# Side-chain variation in a minibinder against Lectin A

A loop tryptophan, with its broad aromatic ring, marked the site examined on Lectin A of *Photorhabdus laumondii* subsp. *laumondii*. A two-helix minibinder of 72 residues was modelled across this loop and the adjoining strands. All structures and binding effects described here were computed, and none was measured.

Target sequence: MSDWSGSVPANAENGKSTGLILKQGDTISVVAHGWVKYGRDNVEWAAPDGPVPNNPQPSSIATLVAKIANKKFAIGNGVLHKTVPVDGELILLFNDVPGTFGDNSGEFQVEVIIESRYSPLK

Starting binder sequence: RRYEDMSPAERLRRRMAILENFRQNQQRQIAGHRRLLARSGMSLGEQRRNLRAFVRRQRRELAVARAGAEAQ

In silico complex, binder last:
Amino acid sequence: MSDWSGSVPANAENGKSTGLILKQGDTISVVAHGWVKYGRDNVEWAAPDGPVPNNPQPSSIATLVAKIANKKFAIGNGVLHKTVPVDGELILLFNDVPGTFGDNSGEFQVEVIIESRYSPLK
Amino acid sequence: RRYEDMSPAERLRRRMAILENFRQNQQRQIAGHRRLLARSGMSLGEQRRNLRAFVRRQRRELAVARAGAEAQ
């Protein structure tokens, strides 16, 4: 069962707040699917892993990322058993170029599972 | 039941269920990737090469995910 599930709009420049407060050392998993439009051309579609015609690509632009304490971490189509590197609320973001979100449309469907909470005395 | 109350066996079962969800999601993404390649203007040969590379990447990502699940 997911601890959070929802949509991440491609036009949300500040991302989607999940309300999940993470601590360094927590282990999470994220699974994402769907397709968004990041431009007006009929070929400008992206999966959470990025634009289709240029996949694989070397950059995180136009991909799904996690933002925690204003630091970005790769998500793509999913990450499993990922150790949280810093404290903060999990924000999910379609990582487009700042100022270009206005023409974006669509949303990813994302599930987040907190697998364990770090406890130093355990 | 809360995660911190789970036995090691229950945590393992949960990790395997998450892995299976990841595998199923990969199948959805492969199907969508193929559909978008058909709209891309690429030749059929280019489409097949692109799809093969994508599938190979999915297999590598799954192997990493499986290793992570088993290491817990």

Each step mutated the binder and was compared with the best design so far.

## The first helix and the target strands

Step 1 combined p.Arg14Lys and p.Phe22Ser. Arg14 had formed a salt bridge with target Asp3, and Phe22 had rested against target Val31, Gly78 and Leu80. The variant scored far below the start and was discarded. It could not be placed reliably. Losing an aromatic ring over a nonpolar patch was a plausible cause, although neither mutation was tested alone.

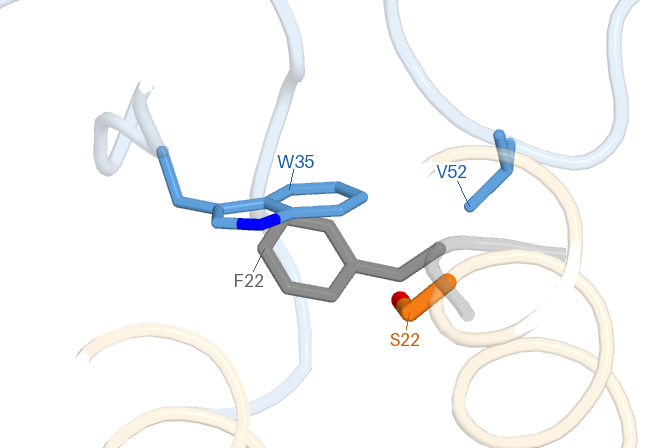
The p.Phe22Ser site, with the old binder overlaid on the new pose, the old side chain gray, the new one orange, and target Trp35 and Val52 blue. Dashes in these pictures mark polar contacts in a single prediction; the text goes by what most predictions agree on, which may be fewer bonds.

Step 2 introduced p.Ile18Gly, p.Gln27Arg and p.Glu46Arg. Ile18 had contacted target Ser29, Leu80, Ile113 and Glu115, whereas the other two residues had no regular partner. The calculation disfavored the set, which was dropped. Its pose was too uncertain for contacts to explain why.

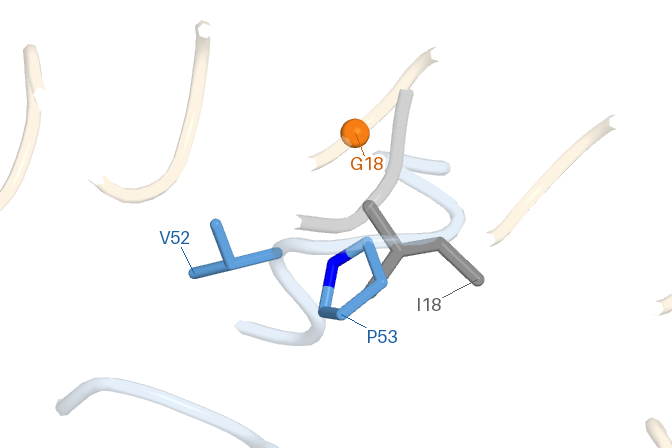
The p.Ile18Gly site near target Val52 and Pro53, with the old binder overlaid on the new pose.

Step 3 paired p.Ile18Gly with p.Arg13Glu, at a position lacking persistent target contact. This variant ranked about level with the start, which was retained. The binder adopted a different pose, with Gly18 grazing target Pro53. Glycine here therefore did not always carry a penalty, though the isoleucine may have helped define the original placement.

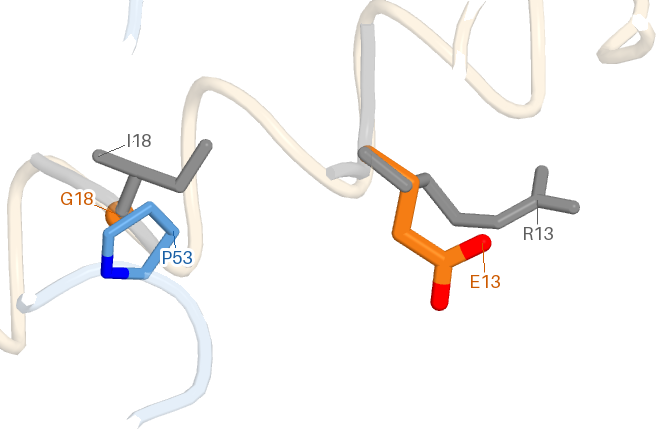
The p.Ile18Gly and p.Arg13Glu sites with target Pro53, the old binder overlaid on the new pose.

## The tryptophan patch and target His81

Step 4 comprised p.Arg28Ser, p.Leu36Phe and p.Ala69Asn. Leu36 had lain against target Trp35, Trp45 and Val52, while Arg28 and Ala69 had only brushed target His33 and His81, respectively. The variant scored far above the start and became the best design so far. Phe36 kept the same partners, Ser28 had none, and Asn69 lay against target His81 and hydrogen-bonded to it. This polar attachment may have helped, but the gain could not be assigned to one mutation.

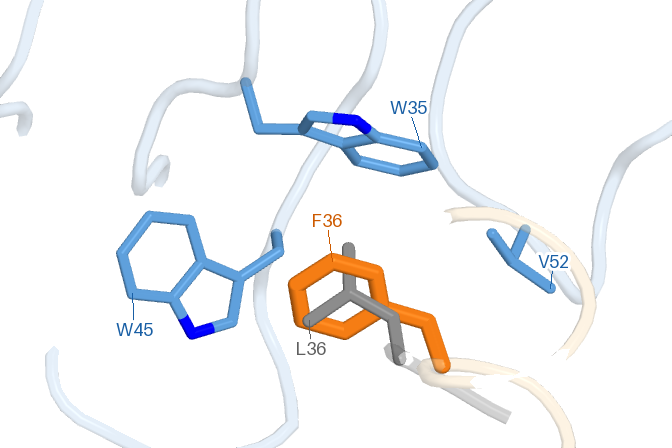
The p.Leu36Phe site beside target Trp35, Trp45 and Val52.

Step 5 made p.His33Leu and p.Met42Leu. Binder His33 had touched target Val52 and Asn55, and Met42, in the connecting loop, had no lasting contact. The pair ranked higher and was carried forward. In a shifted pose, Leu33 met target Trp35 and Val52, and Leu42 reached target Val43, although binder Arg14 lost its salt bridge. Aliphatic side chains probably suited these hydrophobic loop residues.

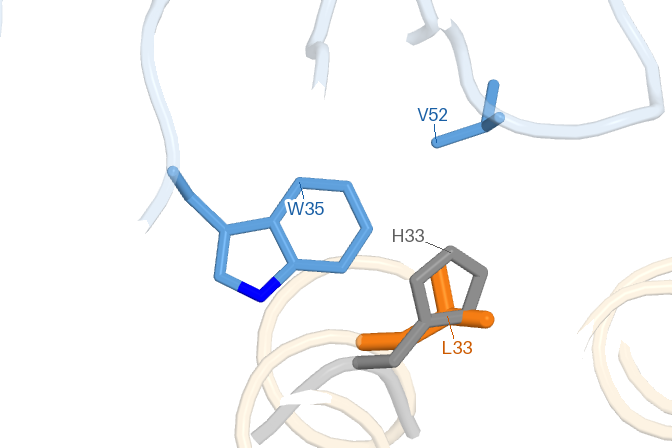
The p.His33Leu site with target Trp35 and Val52, the old binder overlaid on the new pose.

Step 6 brought p.Arg14Asn, p.Gly32Met and p.Asn69Met. Arg14 had made glancing contact with target Met1 and Ile113, as had Gly32 with target Trp35, while Asn69 had hydrogen-bonded to target His81. The ranking hardly moved, and the mutations were not kept. Asn14 had no partner, Met32 leaned on target Trp35, and Met69 on target Leu80. Added nonpolar contact may have offset the lost hydrogen bond.

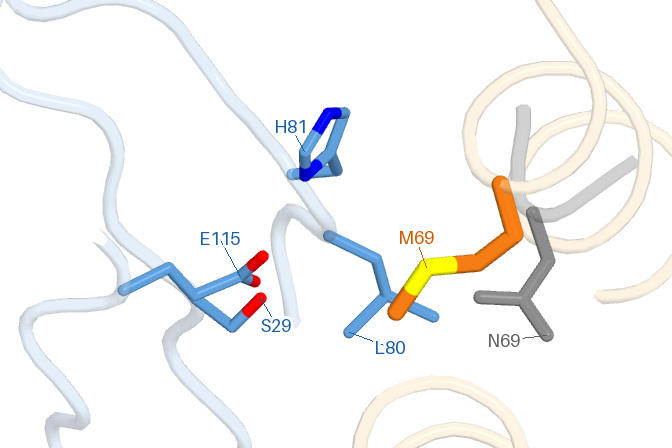
The p.Asn69Met site among target Ser29, Leu80, His81 and Glu115.

## The polar middle of the interface

Step 7 tested p.Gln29Asn and p.Glu61Asn. Gln29 had lain along target His33, Gly34 and Trp35, making hydrogen bonds with the latter two. Glu61 had hydrogen-bonded to target Asn77 while sitting near the like charge of target Asp49. The calculation showed no clear preference, so the pair was set aside. Asn29 preserved the hydrogen bonds, and Asn61 bonded to both Asp49 and Asn77. Any relief of repulsion may have been balanced by hydrogen bonds lost at binder Gln58 and Asn69.

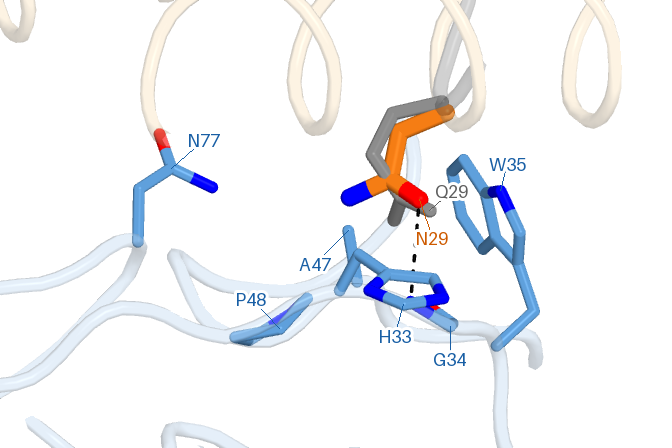
The p.Gln29Asn site beside target His33, Gly34, Trp35 and Asn77.

Step 8 joined p.Asn21Val with p.Glu61Pro. Asn21, in the first helix, had hydrogen-bonded to target Glu111, and Glu61, in the second, had adjoined target Asp49 and Asn77. The variant ranked far lower and was rejected. The pose shifted, leaving Val21 against target Val31 and Pro61 just reaching target Leu80. Valine's side chain cannot hydrogen-bond and proline disrupts helices, so either or both could have been responsible.

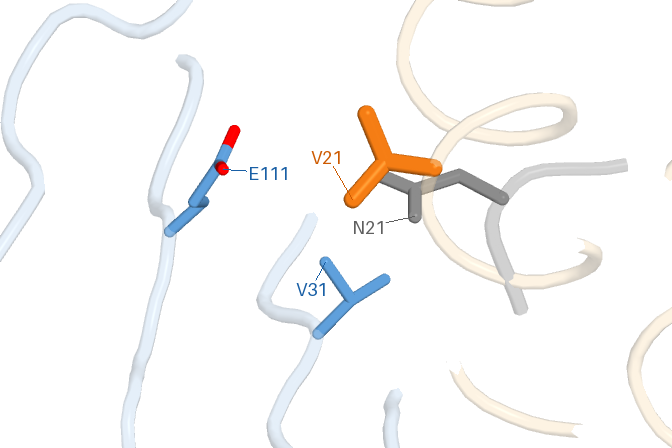
The p.Asn21Val site with target Val31 and Glu111.

## The target loops from Trp35 to Asn54

Step 9 applied p.Phe36Ile and p.Gln72Glu. Phe36 had covered target Trp35, Trp45 and Val52, and the terminal Gln72 had touched target His81. The variant scored slightly above the best design so far and replaced it. Ile36 retained both tryptophans, while Glu72 made no sustained contact. Binder Leu42 and Asn50 newly engaged target Asn54, which may have contributed. An aromatic ring appeared unnecessary at position 36.

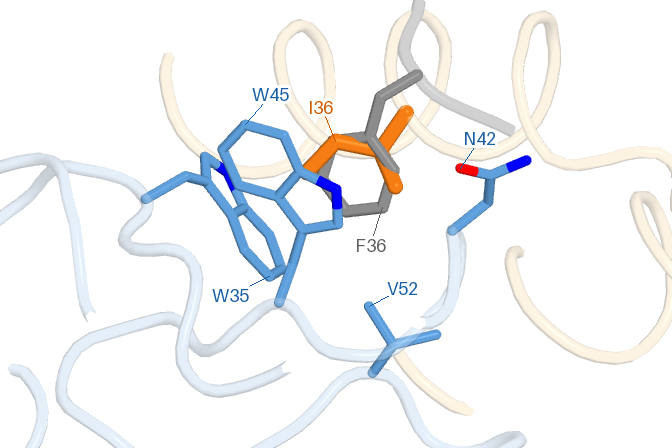
The p.Phe36Ile site among target Trp35, Asn42, Trp45 and Val52.

Step 10 combined p.Arg39Lys and p.Arg57Val. Arg39 had skimmed target Asn42, whereas Arg57, in the second helix, had formed a salt bridge with target Asp49 and hydrogen bonds to the backbone of target Gly50 and Pro51. The pair ranked about the same and was not adopted. Lys39 stayed marginal, and Val57 scarcely reached Asp49. Exposed polar interactions compete with water, which might explain why their loss cost so little.

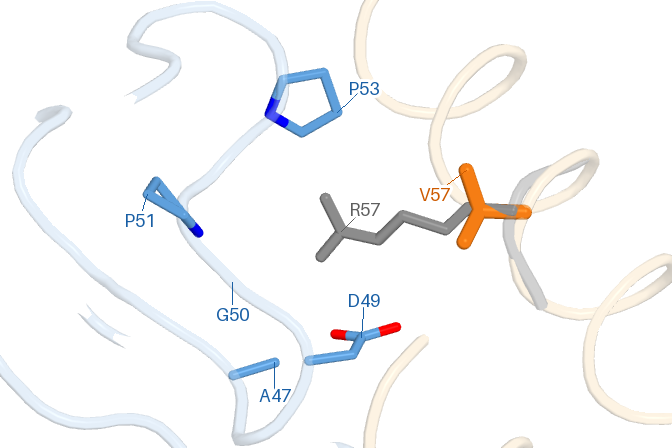
The p.Arg57Val site facing target Asp49, Gly50 and Pro51.

Step 11 repeated p.Gln29Asn and p.Glu61Asn on the updated background, where both original residues had the partners described in step 7. Again the variant was neither favored nor disfavored, and it was not retained. Asn29 held its hydrogen bonds to target Gly34 and Trp35, and Asn61 bonded only to target Asp49. The shorter amide seemed an adequate substitute at position 29.

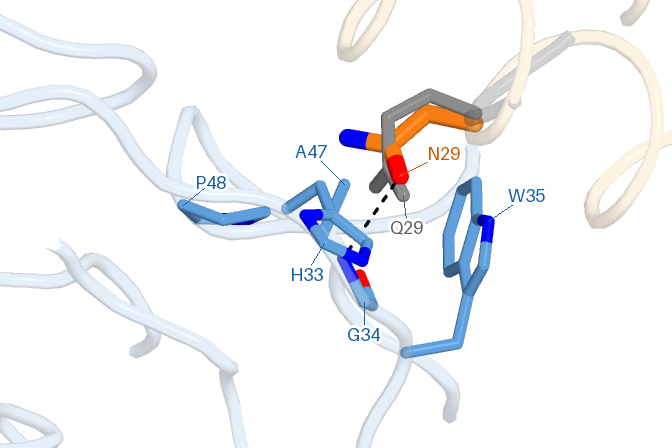
The p.Gln29Asn site with target His33, Gly34, Trp35, Ala47 and Pro48.

Step 12 introduced p.Ile36Leu, p.Asn50Trp and p.Glu72Gln. Ile36 had contacted target Trp35 and Trp45, Asn50 had hydrogen-bonded to target Asn54, and Glu72 had been unengaged. The variant scored on a par with the best design so far, which stood. Leu36 kept both tryptophans, Gln72 regained target His81, and Trp50 spread over target Val43, Trp45, Val52 and Pro53. Hydrophobic contact may simply have substituted for the bonds to Asn54.

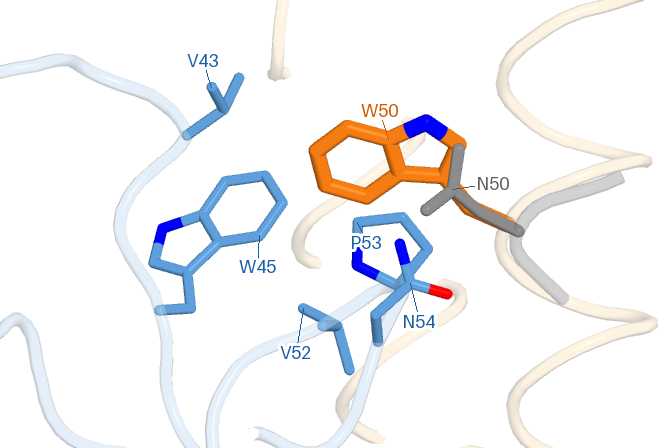
The p.Asn50Trp site with target Val43, Trp45, Val52, Pro53 and Asn54.

Step 13 made p.Gln29Ile and p.Glu61Ala, replacing the glutamine along target His33 to Trp35 and the glutamate beside target Asp49 and Asn77. No appreciable change in rank followed, and neither was kept. Ile29 lay against target His33 and Trp35 and retained the backbone hydrogen bond to Trp35, while Ala61 lost touch with the target. Packing and main-chain bonding may have sufficed at position 29.

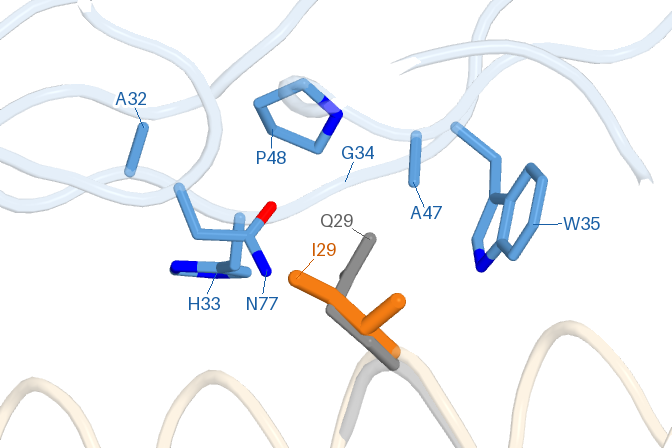
The p.Gln29Ile site beside target Ala32, His33, Gly34 and Trp35.

Step 14 paired p.Asn50Trp with p.Arg57Lys. Asn50 had bonded to target Asn54, and Arg57 to target Asp49, Gly50 and Pro51. The calculation rated the variant about equal, and it was not carried forward. Trp50 met target Val43, Val52 and Asn54, and Lys57 kept only the salt bridge. New packing again may have compensated for lost hydrogen bonds.

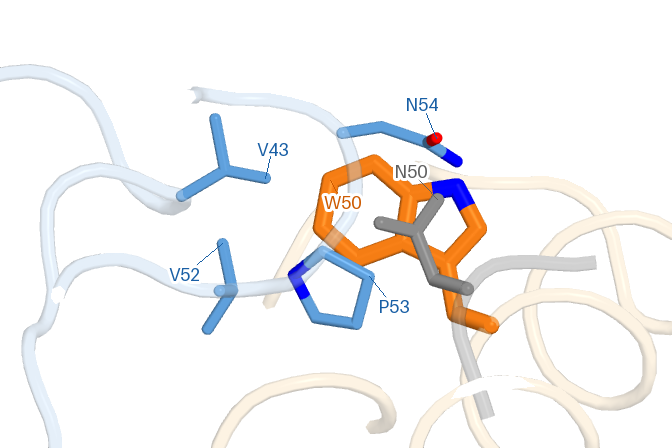
The p.Asn50Trp site with target Val43, Val52, Pro53 and Asn54.

## The interface as a whole

The best design overall came from step 9. It ranked far above the start, had a confidently predicted interface, and carried p.Arg28Ser, p.His33Leu, p.Leu36Ile, p.Met42Leu, p.Ala69Asn and p.Gln72Glu.

Final binder sequence: RRYEDMSPAERLRRRMAILENFRQNQQSQIAGLRRILARSGLSLGEQRRNLRAFVRRQRRELAVARAGNEAE

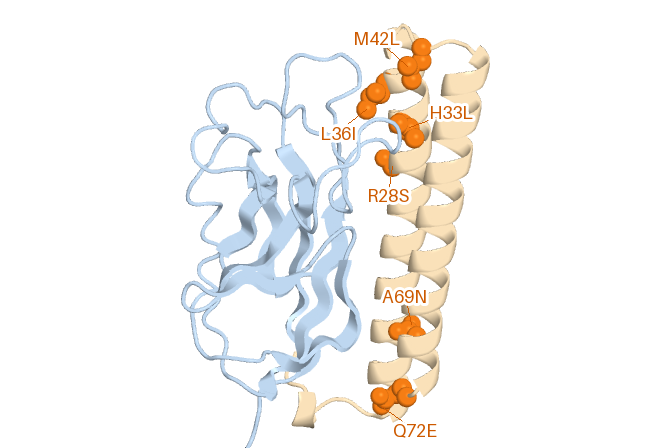
The final complex, with the target pale blue, the binder pale orange, and side chains differing from the start as orange spheres.

The predictions favored hydrophobic side chains at binder positions 33, 36 and 42, covering target Trp35, Val43, Trp45 and Val52. Leucine served at 33 and 42, and isoleucine, leucine or phenylalanine at 36. Along the target strands, the favored design kept Ile18 and Phe22 for packing, Asn21 for hydrogen bonding to target Glu111, and Asn69 against target His81, although methionine was tolerated at 69.

Binder positions 29, 50, 57 and 61 accepted varied chemistry, and variants that added bulk at 50 or removed the charge at 61 brought no predicted gain. The combinations most clearly to avoid were serine at 22 with lysine at 14, and valine at 21 with proline at 61. Glycine at 18 accompanied an uncertain or altered pose. Because mutations always came in groups, these preferences remained inferences, but together they pointed to intact helices, nonpolar cover over both hydrophobic patches, and a polar partner for target Glu111.